User: The target is a PPOX class F420-dependent oxidoreductase from Chloroflexota: MANTSAFAALEAHQYINLATFRKTGAAVPTPVWFALEGDCLYILTIHDSGKVKRIRNNPQVTMVPSDSRGSELAGTPTLSGNATIVPFDKQGPGHRALRAKYGWMYSAFGLIWQVRRLTPVIIEVRP

The starting binder is a nanobody: QVQLVESGGGMVQPGGSLRLSCAASGFIVIDYLMSWVRRAPGKGPEWVSVISEGEDITSYADSVEGRFTISRDNAKNTLYLQMNSLKPEDTALYYCARLDLEDIMILGVYWGQGTQVTVSS

Predicted starting complex, target first:
């Protein structure tokens, strides 16, 4: 299936290494799940994570396919984008795309959040 | 090596009770987020319950809340699922699962072979 999005090269991968930046300009890479919908890339995280704080200060991000531990896959591209933090929305494109990609594994998060007292948010990345 | 062995399943009439056990080896149960998962005939897997690492904070799927209780015995390194007021729709193969997380991402899930629960008159 062809994806005409700027992020199409990421589609076949389970994880990306999302780099967010400190005020100093230092990159902080973290492995994340992600899903594509339209021209955007969506990531589920928690509202008080380090990546959310960094994005609020500097919305520029980079993305590289990785394994689940954040080790980048050789020969894959680095893509750039502009990130915003949006509320978690059960009827939103982020929830829909992540649920479609990760299936029943994604459904565990509702139960996990209850035991960990976490507040989910969505990172929306545009080209 | 991580092993999980479920037991305690069986046949029971509607309204009955069963307690499932999950003996864990190769890791300490209290250090991990643990779960029960079930797979009904002809259906995909369903998350039934989750219990936190360290503390006894629990959560349940809507379909079982009020009827099922997840717990653990740390001295025996064993996870339990007490199932009360059983219904025919609770018929499934039940798995004990260890969830490995980083941030909110599931890195991996370990489970055993499961124990069959059959609820019928």
């Amino acid at each position: 299936m062809a994806n005409t999005s700027a992020f199409a090269a990421l589609e076949a991968h389970q994880y990306i290494n999302l780099a967010t930046f400190r005020k100093t300009g230092a990159a902080v890479p973290t492995p994340v799940w992600f899903a594509l919908e339209g021209d955007c890339l969506y990531i589920l995280t928690i509202h008080d994570s380090g990546k959310v704080k960094r994005i609020r200060n500097n919305p520029q991000v980079t993305m590289v396919p990785s394994d689940s531990r954040g080790s980048e896959l050789a020969g894959t591209p680095t893509l750039s984008g502009n990130a915003t933090i949006v509320p978690f929305d059960k009827q939103g494109p982020g929830h829909r795309a992540l649920r479609a990609k990760y299936g029943w594994m994604y459904s565990a998060f509702g139960l996990i959040w209850q035991v960990r007292r976490l507040t989910p948010v969505i990172i929306e990345v545009r080209p | 090596q991580v092993q999980l062995v479920e037991s305690g399943g069986g046949m029971v009439q509607p309204g009955g009770s069963l307690r499932l056990s999950c003996a864990a080896s190769g890791f300490i149960v209290i250090d991990y987020l643990m779960s029960w998962v079930r797979r009904a005939p002809g259906k995909g897997p369903e998350w039934v319950s989750v219990i936190s690492e360290g503390e006894d904070i629990t959560s349940y799927a809507d379909s079982v809340e009020g009827r099922f209780t997840i717990s653990r015995d740390n001295a025996k390194n064993t996870l339990y699922l007490q199932m009360n007021s059983l219904k025919p729709e609770d018929t499934a193969l039940y798995y004990c699962a260890r969830l490995d997380l980083e941030d909110i991402m599931i890195l991996g899930v370990y489970w055993g072979q499961g124990t069959q629960v059959t609820v019928s008159s």

Where does it sit?

Reply: Its CDR2 and framework lie along a largely hydrophobic target helix, from Trp104 to Val115. CDR3 reaches the neighbouring strands and loops, around target Trp33, Thr45 and Ser68. Numbering is sequential along each chain, with no antibody scheme. All structures and binding changes here are computed predictions, not measurements.

User: Each step alters the binder, using the best design so far as the template. What does S52W do?

Reply: Predicted binding is reduced. In CDR2, Ser52 rests against target Val115, while tryptophan also reaches Ile112 and Leu118. Although CDR3 gains some contacts, binder Glu53 loses its salt bridge to target Arg116, and binder Val50 leaves Val115. The large ring may disturb its neighbours.

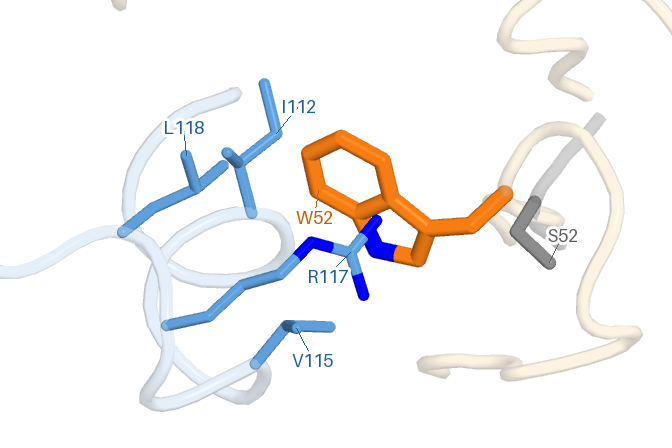
S52W is shown near target Ile112, Val115 and Leu118, with the old side chain gray, the new one orange and target residues blue. Each close-up shows one of several predicted models, with close polar atoms joined by dashes; the text follows the consensus of the predictions, so the two can differ.

User: And L101E, in CDR3?

Reply: Computed binding goes down. Leucine's packing against target Ile112 gives way to a salt bridge with target Arg116, while binder Asp103 loses its own bridge to target Lys51. The new charge pair apparently does not repay those losses.

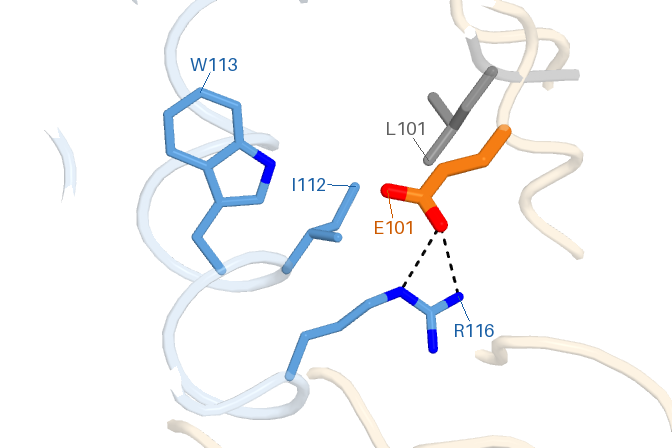
L101E is shown with target Ile112, Trp113 and Arg116.

User: What about I104L?

Reply: It is predicted to bind more tightly and becomes the template. This CDR3 side chain keeps target Thr45 but exchanges Leu44 and Phe109 for Ile46 and Trp113. Binder Ile106 also reaches target Trp33, and the backbone of framework Pro45 gains a hydrogen bond to target Trp104. An equally large hydrophobic residue of different shape may let the whole binder settle better.

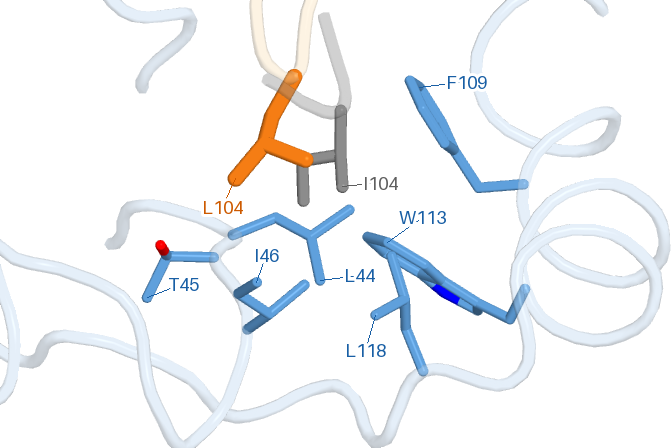
I104L is shown among target Leu44, Thr45, Ile46, Phe109 and Trp113.

User: How does S52R+E102D fare?

Reply: Predicted binding is essentially unchanged, so the template stays. Arg52 keeps serine's contact with target Val115 and adds a hydrogen bond to its backbone. In CDR3, Glu102 has no consistent partner, and Asp102 only grazes target Pro31 and Ser68. Together, these additions bring no evident benefit.

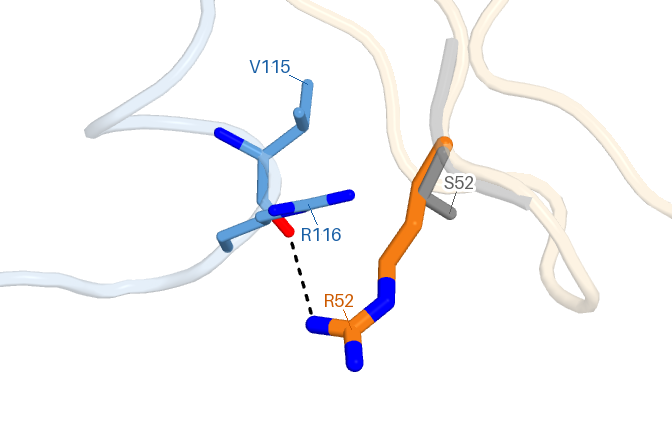
S52R is shown beside target Val115 and Arg116.

User: What happens with L107A?

Reply: It comes out far behind in the prediction. Leu107, in CDR3, only brushes target Tyr15 and Ser68, yet with alanine the binder cannot be placed reliably. Such light contacts do not explain so large a drop.

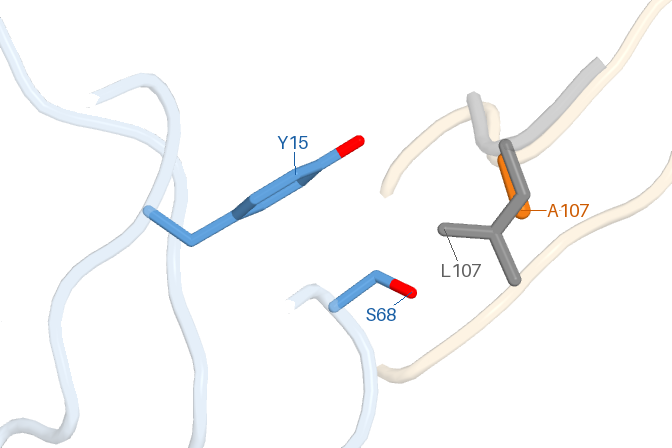
L107A is overlaid on the template's pose near target Tyr15 and Ser68.

User: And V50E+L107S?

Reply: Computed binding falls sharply, and no dependable arrangement emerges. Val50 in CDR2 lies against target Leu111 and Val115, where a charge would probably be costly to bury. However, serine also shortens binder Leu107, as alanine does in the previous step, so neither substitution can be singled out.

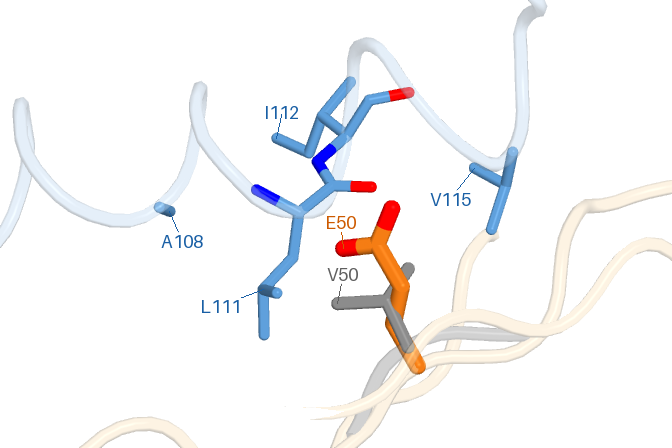
V50E is overlaid on the template's pose near target Ala108, Leu111, Ile112 and Val115.

User: What does L33W do in CDR1?

Reply: Predicted binding is greatly reduced. Leu33 sits against target Ile112, and with tryptophan the binder's position becomes uncertain. There may be too little room beside the helix for the double ring.

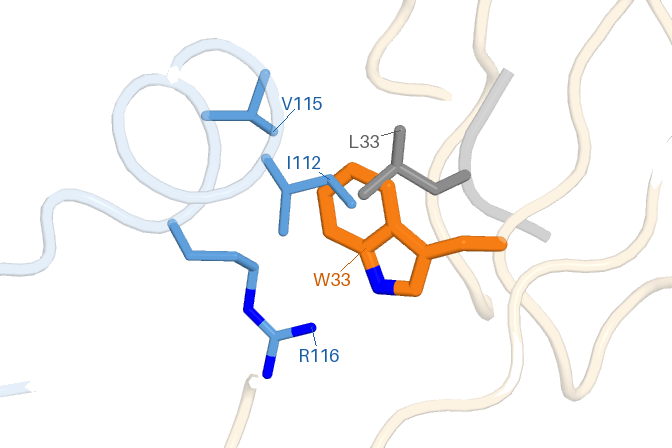
L33W is shown with target Ile112, Val115 and Arg116.

User: How about E53Y+S59L?

Reply: The pair is predicted to bind far more weakly. In the template's CDR2, Glu53 pairs with target Arg116, while Ser59 touches target Leu111 and Gln114 and hydrogen-bonds to the Leu111 backbone. Tyrosine lacks the charge and leucine the hydroxyl. Either loss could matter, but the variant has no trustworthy placement to inspect.

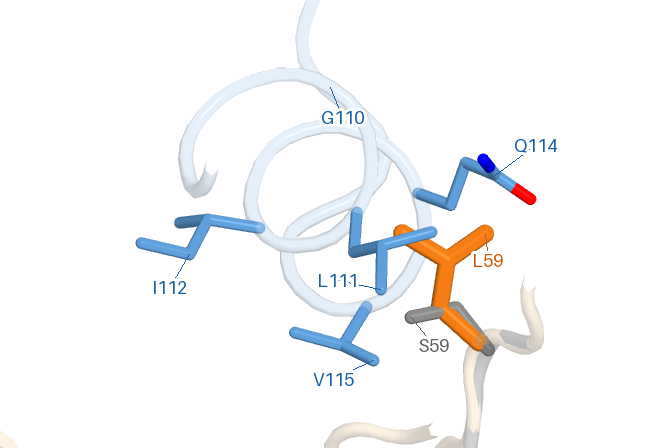
S59L is overlaid on the template's pose near target Leu111, Gln114 and Val115.

User: And T58L?

Reply: It comes out behind in the prediction. Both side chains merely skim target Val115 from CDR2, and binder Leu107 gains contact with target Ser68. The contacts leave this decline unexplained.

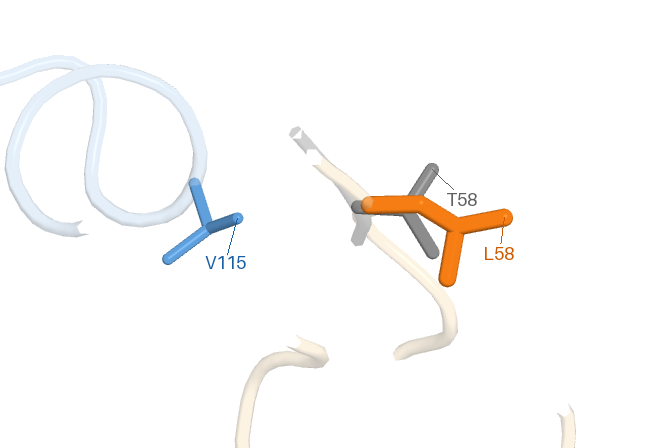
T58L is shown beside target Val115.

User: What follows from V109W?

Reply: Computed binding goes down steeply. Both residues, at the end of CDR3, touch target Met105, but two framework hydrogen bonds disappear: Pro45 to target Trp104, and Trp47 to target Ser107. The added bulk may shift the framework against the helix.

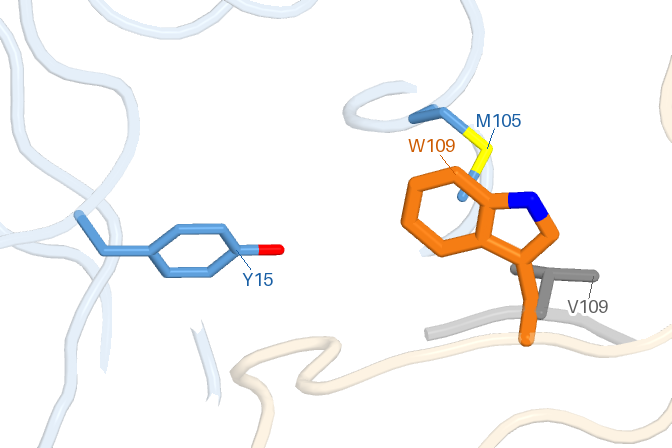
V109W is shown near target Tyr15 and Met105, with the old binder overlaid on the new pose.

User: What about E53G+L99S?

Reply: Predicted binding is much reduced, with no reliable fit to the target. Glycine removes the charge that pairs with target Arg116, and serine replaces a CDR3 leucine lying lightly against target Ala108 and Ile112. Lost charge, lost hydrophobic bulk or looser loops could each contribute.

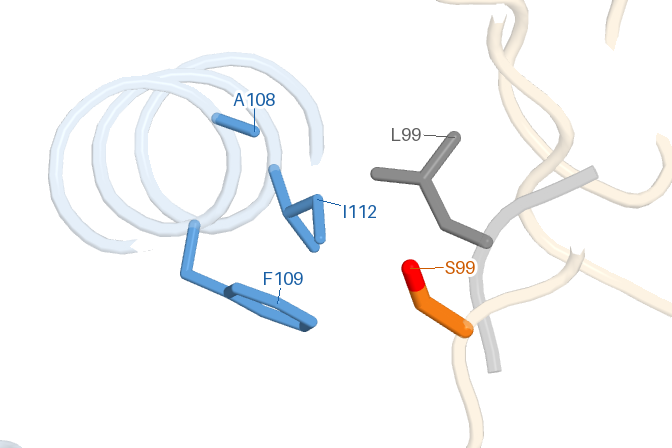
L99S is shown with target Ala108, Phe109 and Ile112.

User: And L33I+S59K?

Reply: This variant comes out far behind in the prediction. Binder residue 33 moves from target Ile112 to Arg116, although binder Leu99 now packs against Ile112. Lys59 touches target Gln114 and Val115 but loses serine's packing and hydrogen bond at Leu111. That bond is a plausible cause, though the two substitutions are not separated here.

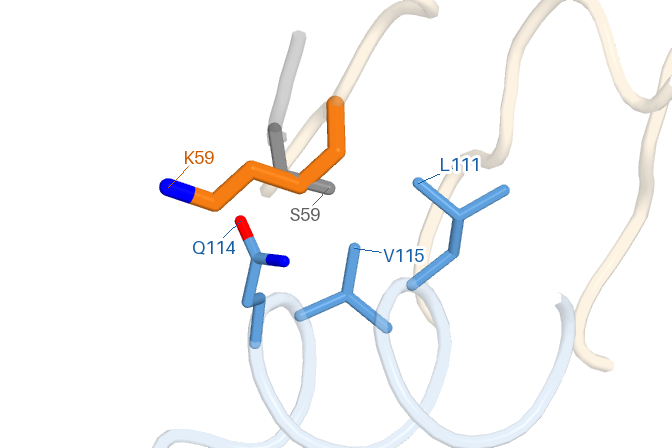
S59K is shown with target Leu111, Gln114 and Val115.

User: What does S59I do alone?

Reply: It is predicted to bind much more weakly. Like lysine, isoleucine meets target Gln114 and Val115 and gives up the bond to the Leu111 backbone. Binder Ser52 also leaves Val115, and binder Met105 leaves target Trp33. This single substitution suggests that a small hydrogen-bonding side chain suits position 59 better than extra hydrophobic surface.

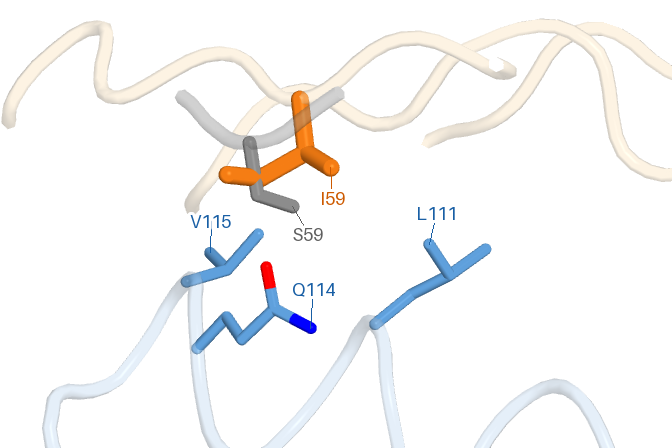
S59I is shown beside target Leu111, Gln114 and Val115.

User: How does L99G fare?

Reply: Computed binding drops a long way. Leu99 has only marginal contact with target Ala108 and Ile112, yet glycine leaves the binder without a convincing placement. Perhaps leucine supports the shape of CDR3, which would also fit the result with E53G+L99S.

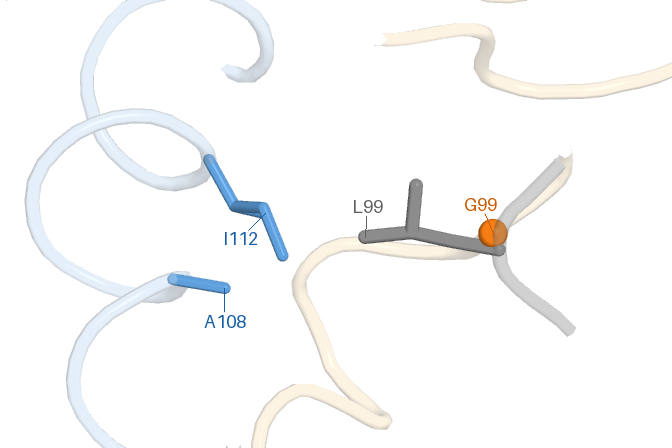
L99G is overlaid on the template's pose near target Ala108 and Ile112.

User: What about I57T+E102I?

Reply: Predicted binding is improved, and both substitutions join I104L in the template. Thr57 in CDR2 touches target Val115 as isoleucine does, while Ile102, like glutamate, has no steady partner. The changes lie elsewhere: binder Leu101 gains target Phe109, binder Leu107 settles against target Tyr15 and Ser68, and binder Ser52 leaves Val115. CDR3 may be seated better, but neither substitution can take the credit alone.

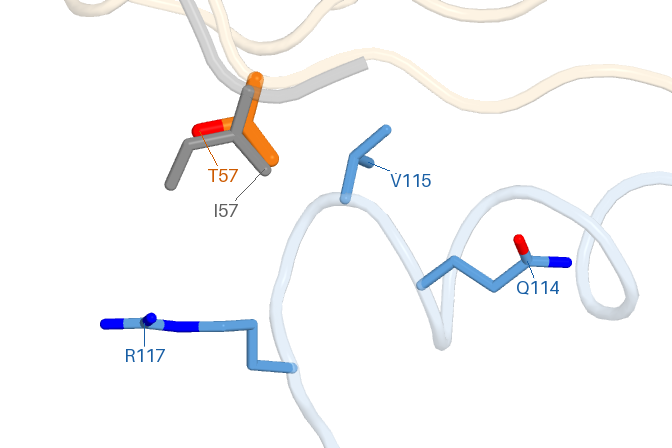
I57T is shown with target Gln114, Val115 and Arg117.

User: And I102Y+L104V?

Reply: Computed binding stays about level, and the template is kept. Tyr102 reaches target Pro31, which isoleucine does not. Val104 keeps the partners leucine has in this template: target Leu44, Thr45, Phe109 and Trp113. That pocket seems to accept a smaller hydrophobic residue, though tyrosine could be offsetting a loss.

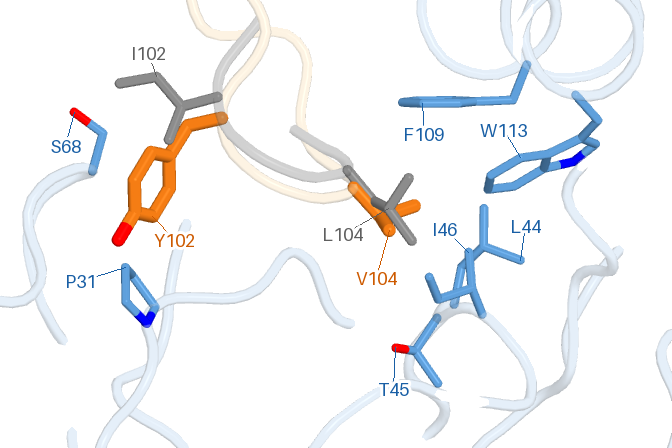
I102Y+L104V is shown with target Pro31, Leu44, Thr45, Phe109 and Trp113.

User: What does L107A do on this template?

Reply: It comes out ahead in the prediction and is carried forward. Leucine's packing against target Tyr15 and Ser68 is replaced by a hydrogen bond from the Ala107 backbone to Ser68. Binder Ile102 gains target Pro31 and binder Asp103 hydrogen-bonds to target Thr45, although some packing against target Ser107 and Phe109 is lost.

The same substitution falls far behind on the earlier template, which differs only by I57T+E102I. That pair may position the loop so that a smaller side chain becomes useful.

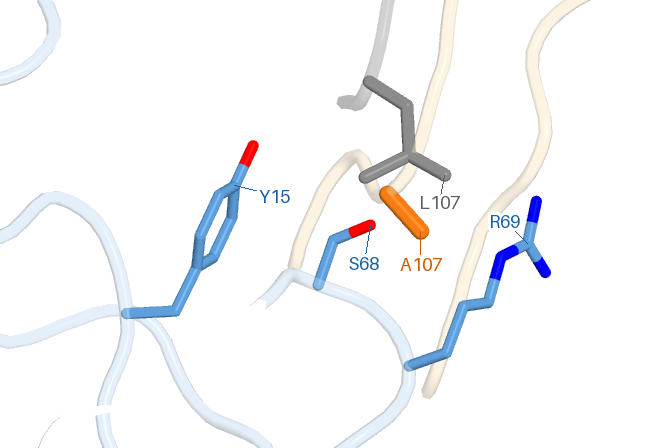
L107A is shown with target Tyr15, Ser68 and Arg69.

User: Which design is best overall?

Reply: The one carrying I57T+E102I+I104L+L107A, which has a confidently modelled interface and is predicted to bind far more tightly than the start.

Its sequence is: QVQLVESGGGMVQPGGSLRLSCAASGFIVIDYLMSWVRRAPGKGPEWVSVISEGEDTTSYADSVEGRFTISRDNAKNTLYLQMNSLKPEDTALYYCARLDLIDLMIAGVYWGQGTQVTVSS

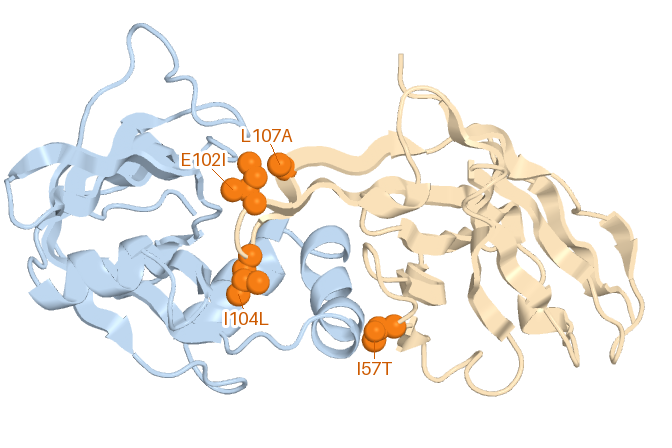
The final complex is shown with the target pale blue, the binder pale orange and side chains that differ from the start as orange spheres.

User: What does this target want from a binder?

Reply: The predictions favor a close hydrophobic fit along the target helix. Framework Val37, Pro45, Trp47 and Trp111 surround target Trp104, while binder Leu33, Val50, Leu101 and Val109 cover target Met105, Leu111, Ile112 and Val115. Polar contacts accompany this packing, notably from the small binder Ser59 to the target Leu111 backbone and from the acidic binder Glu53 to target Arg116.

In CDR3, they favor an aliphatic residue at 104 for the pocket by target Thr45 and Trp113. The best design also keeps hydrophobic binder Met105 and Ile106 against target Trp33, and pairs binder Asp100 and Asp103 with target Arg69 and Lys51, though no step tests those four binder positions. Alanine at binder 107 is favored only with Thr57 and Ile102 present.

On the binder, the predictions argue against tryptophan at 33, 52 or 109, leucine at 58, larger residues at 59, glutamate at 101 and, less certainly, a charge at 50. They also favor keeping Leu99, however little of the target it touches.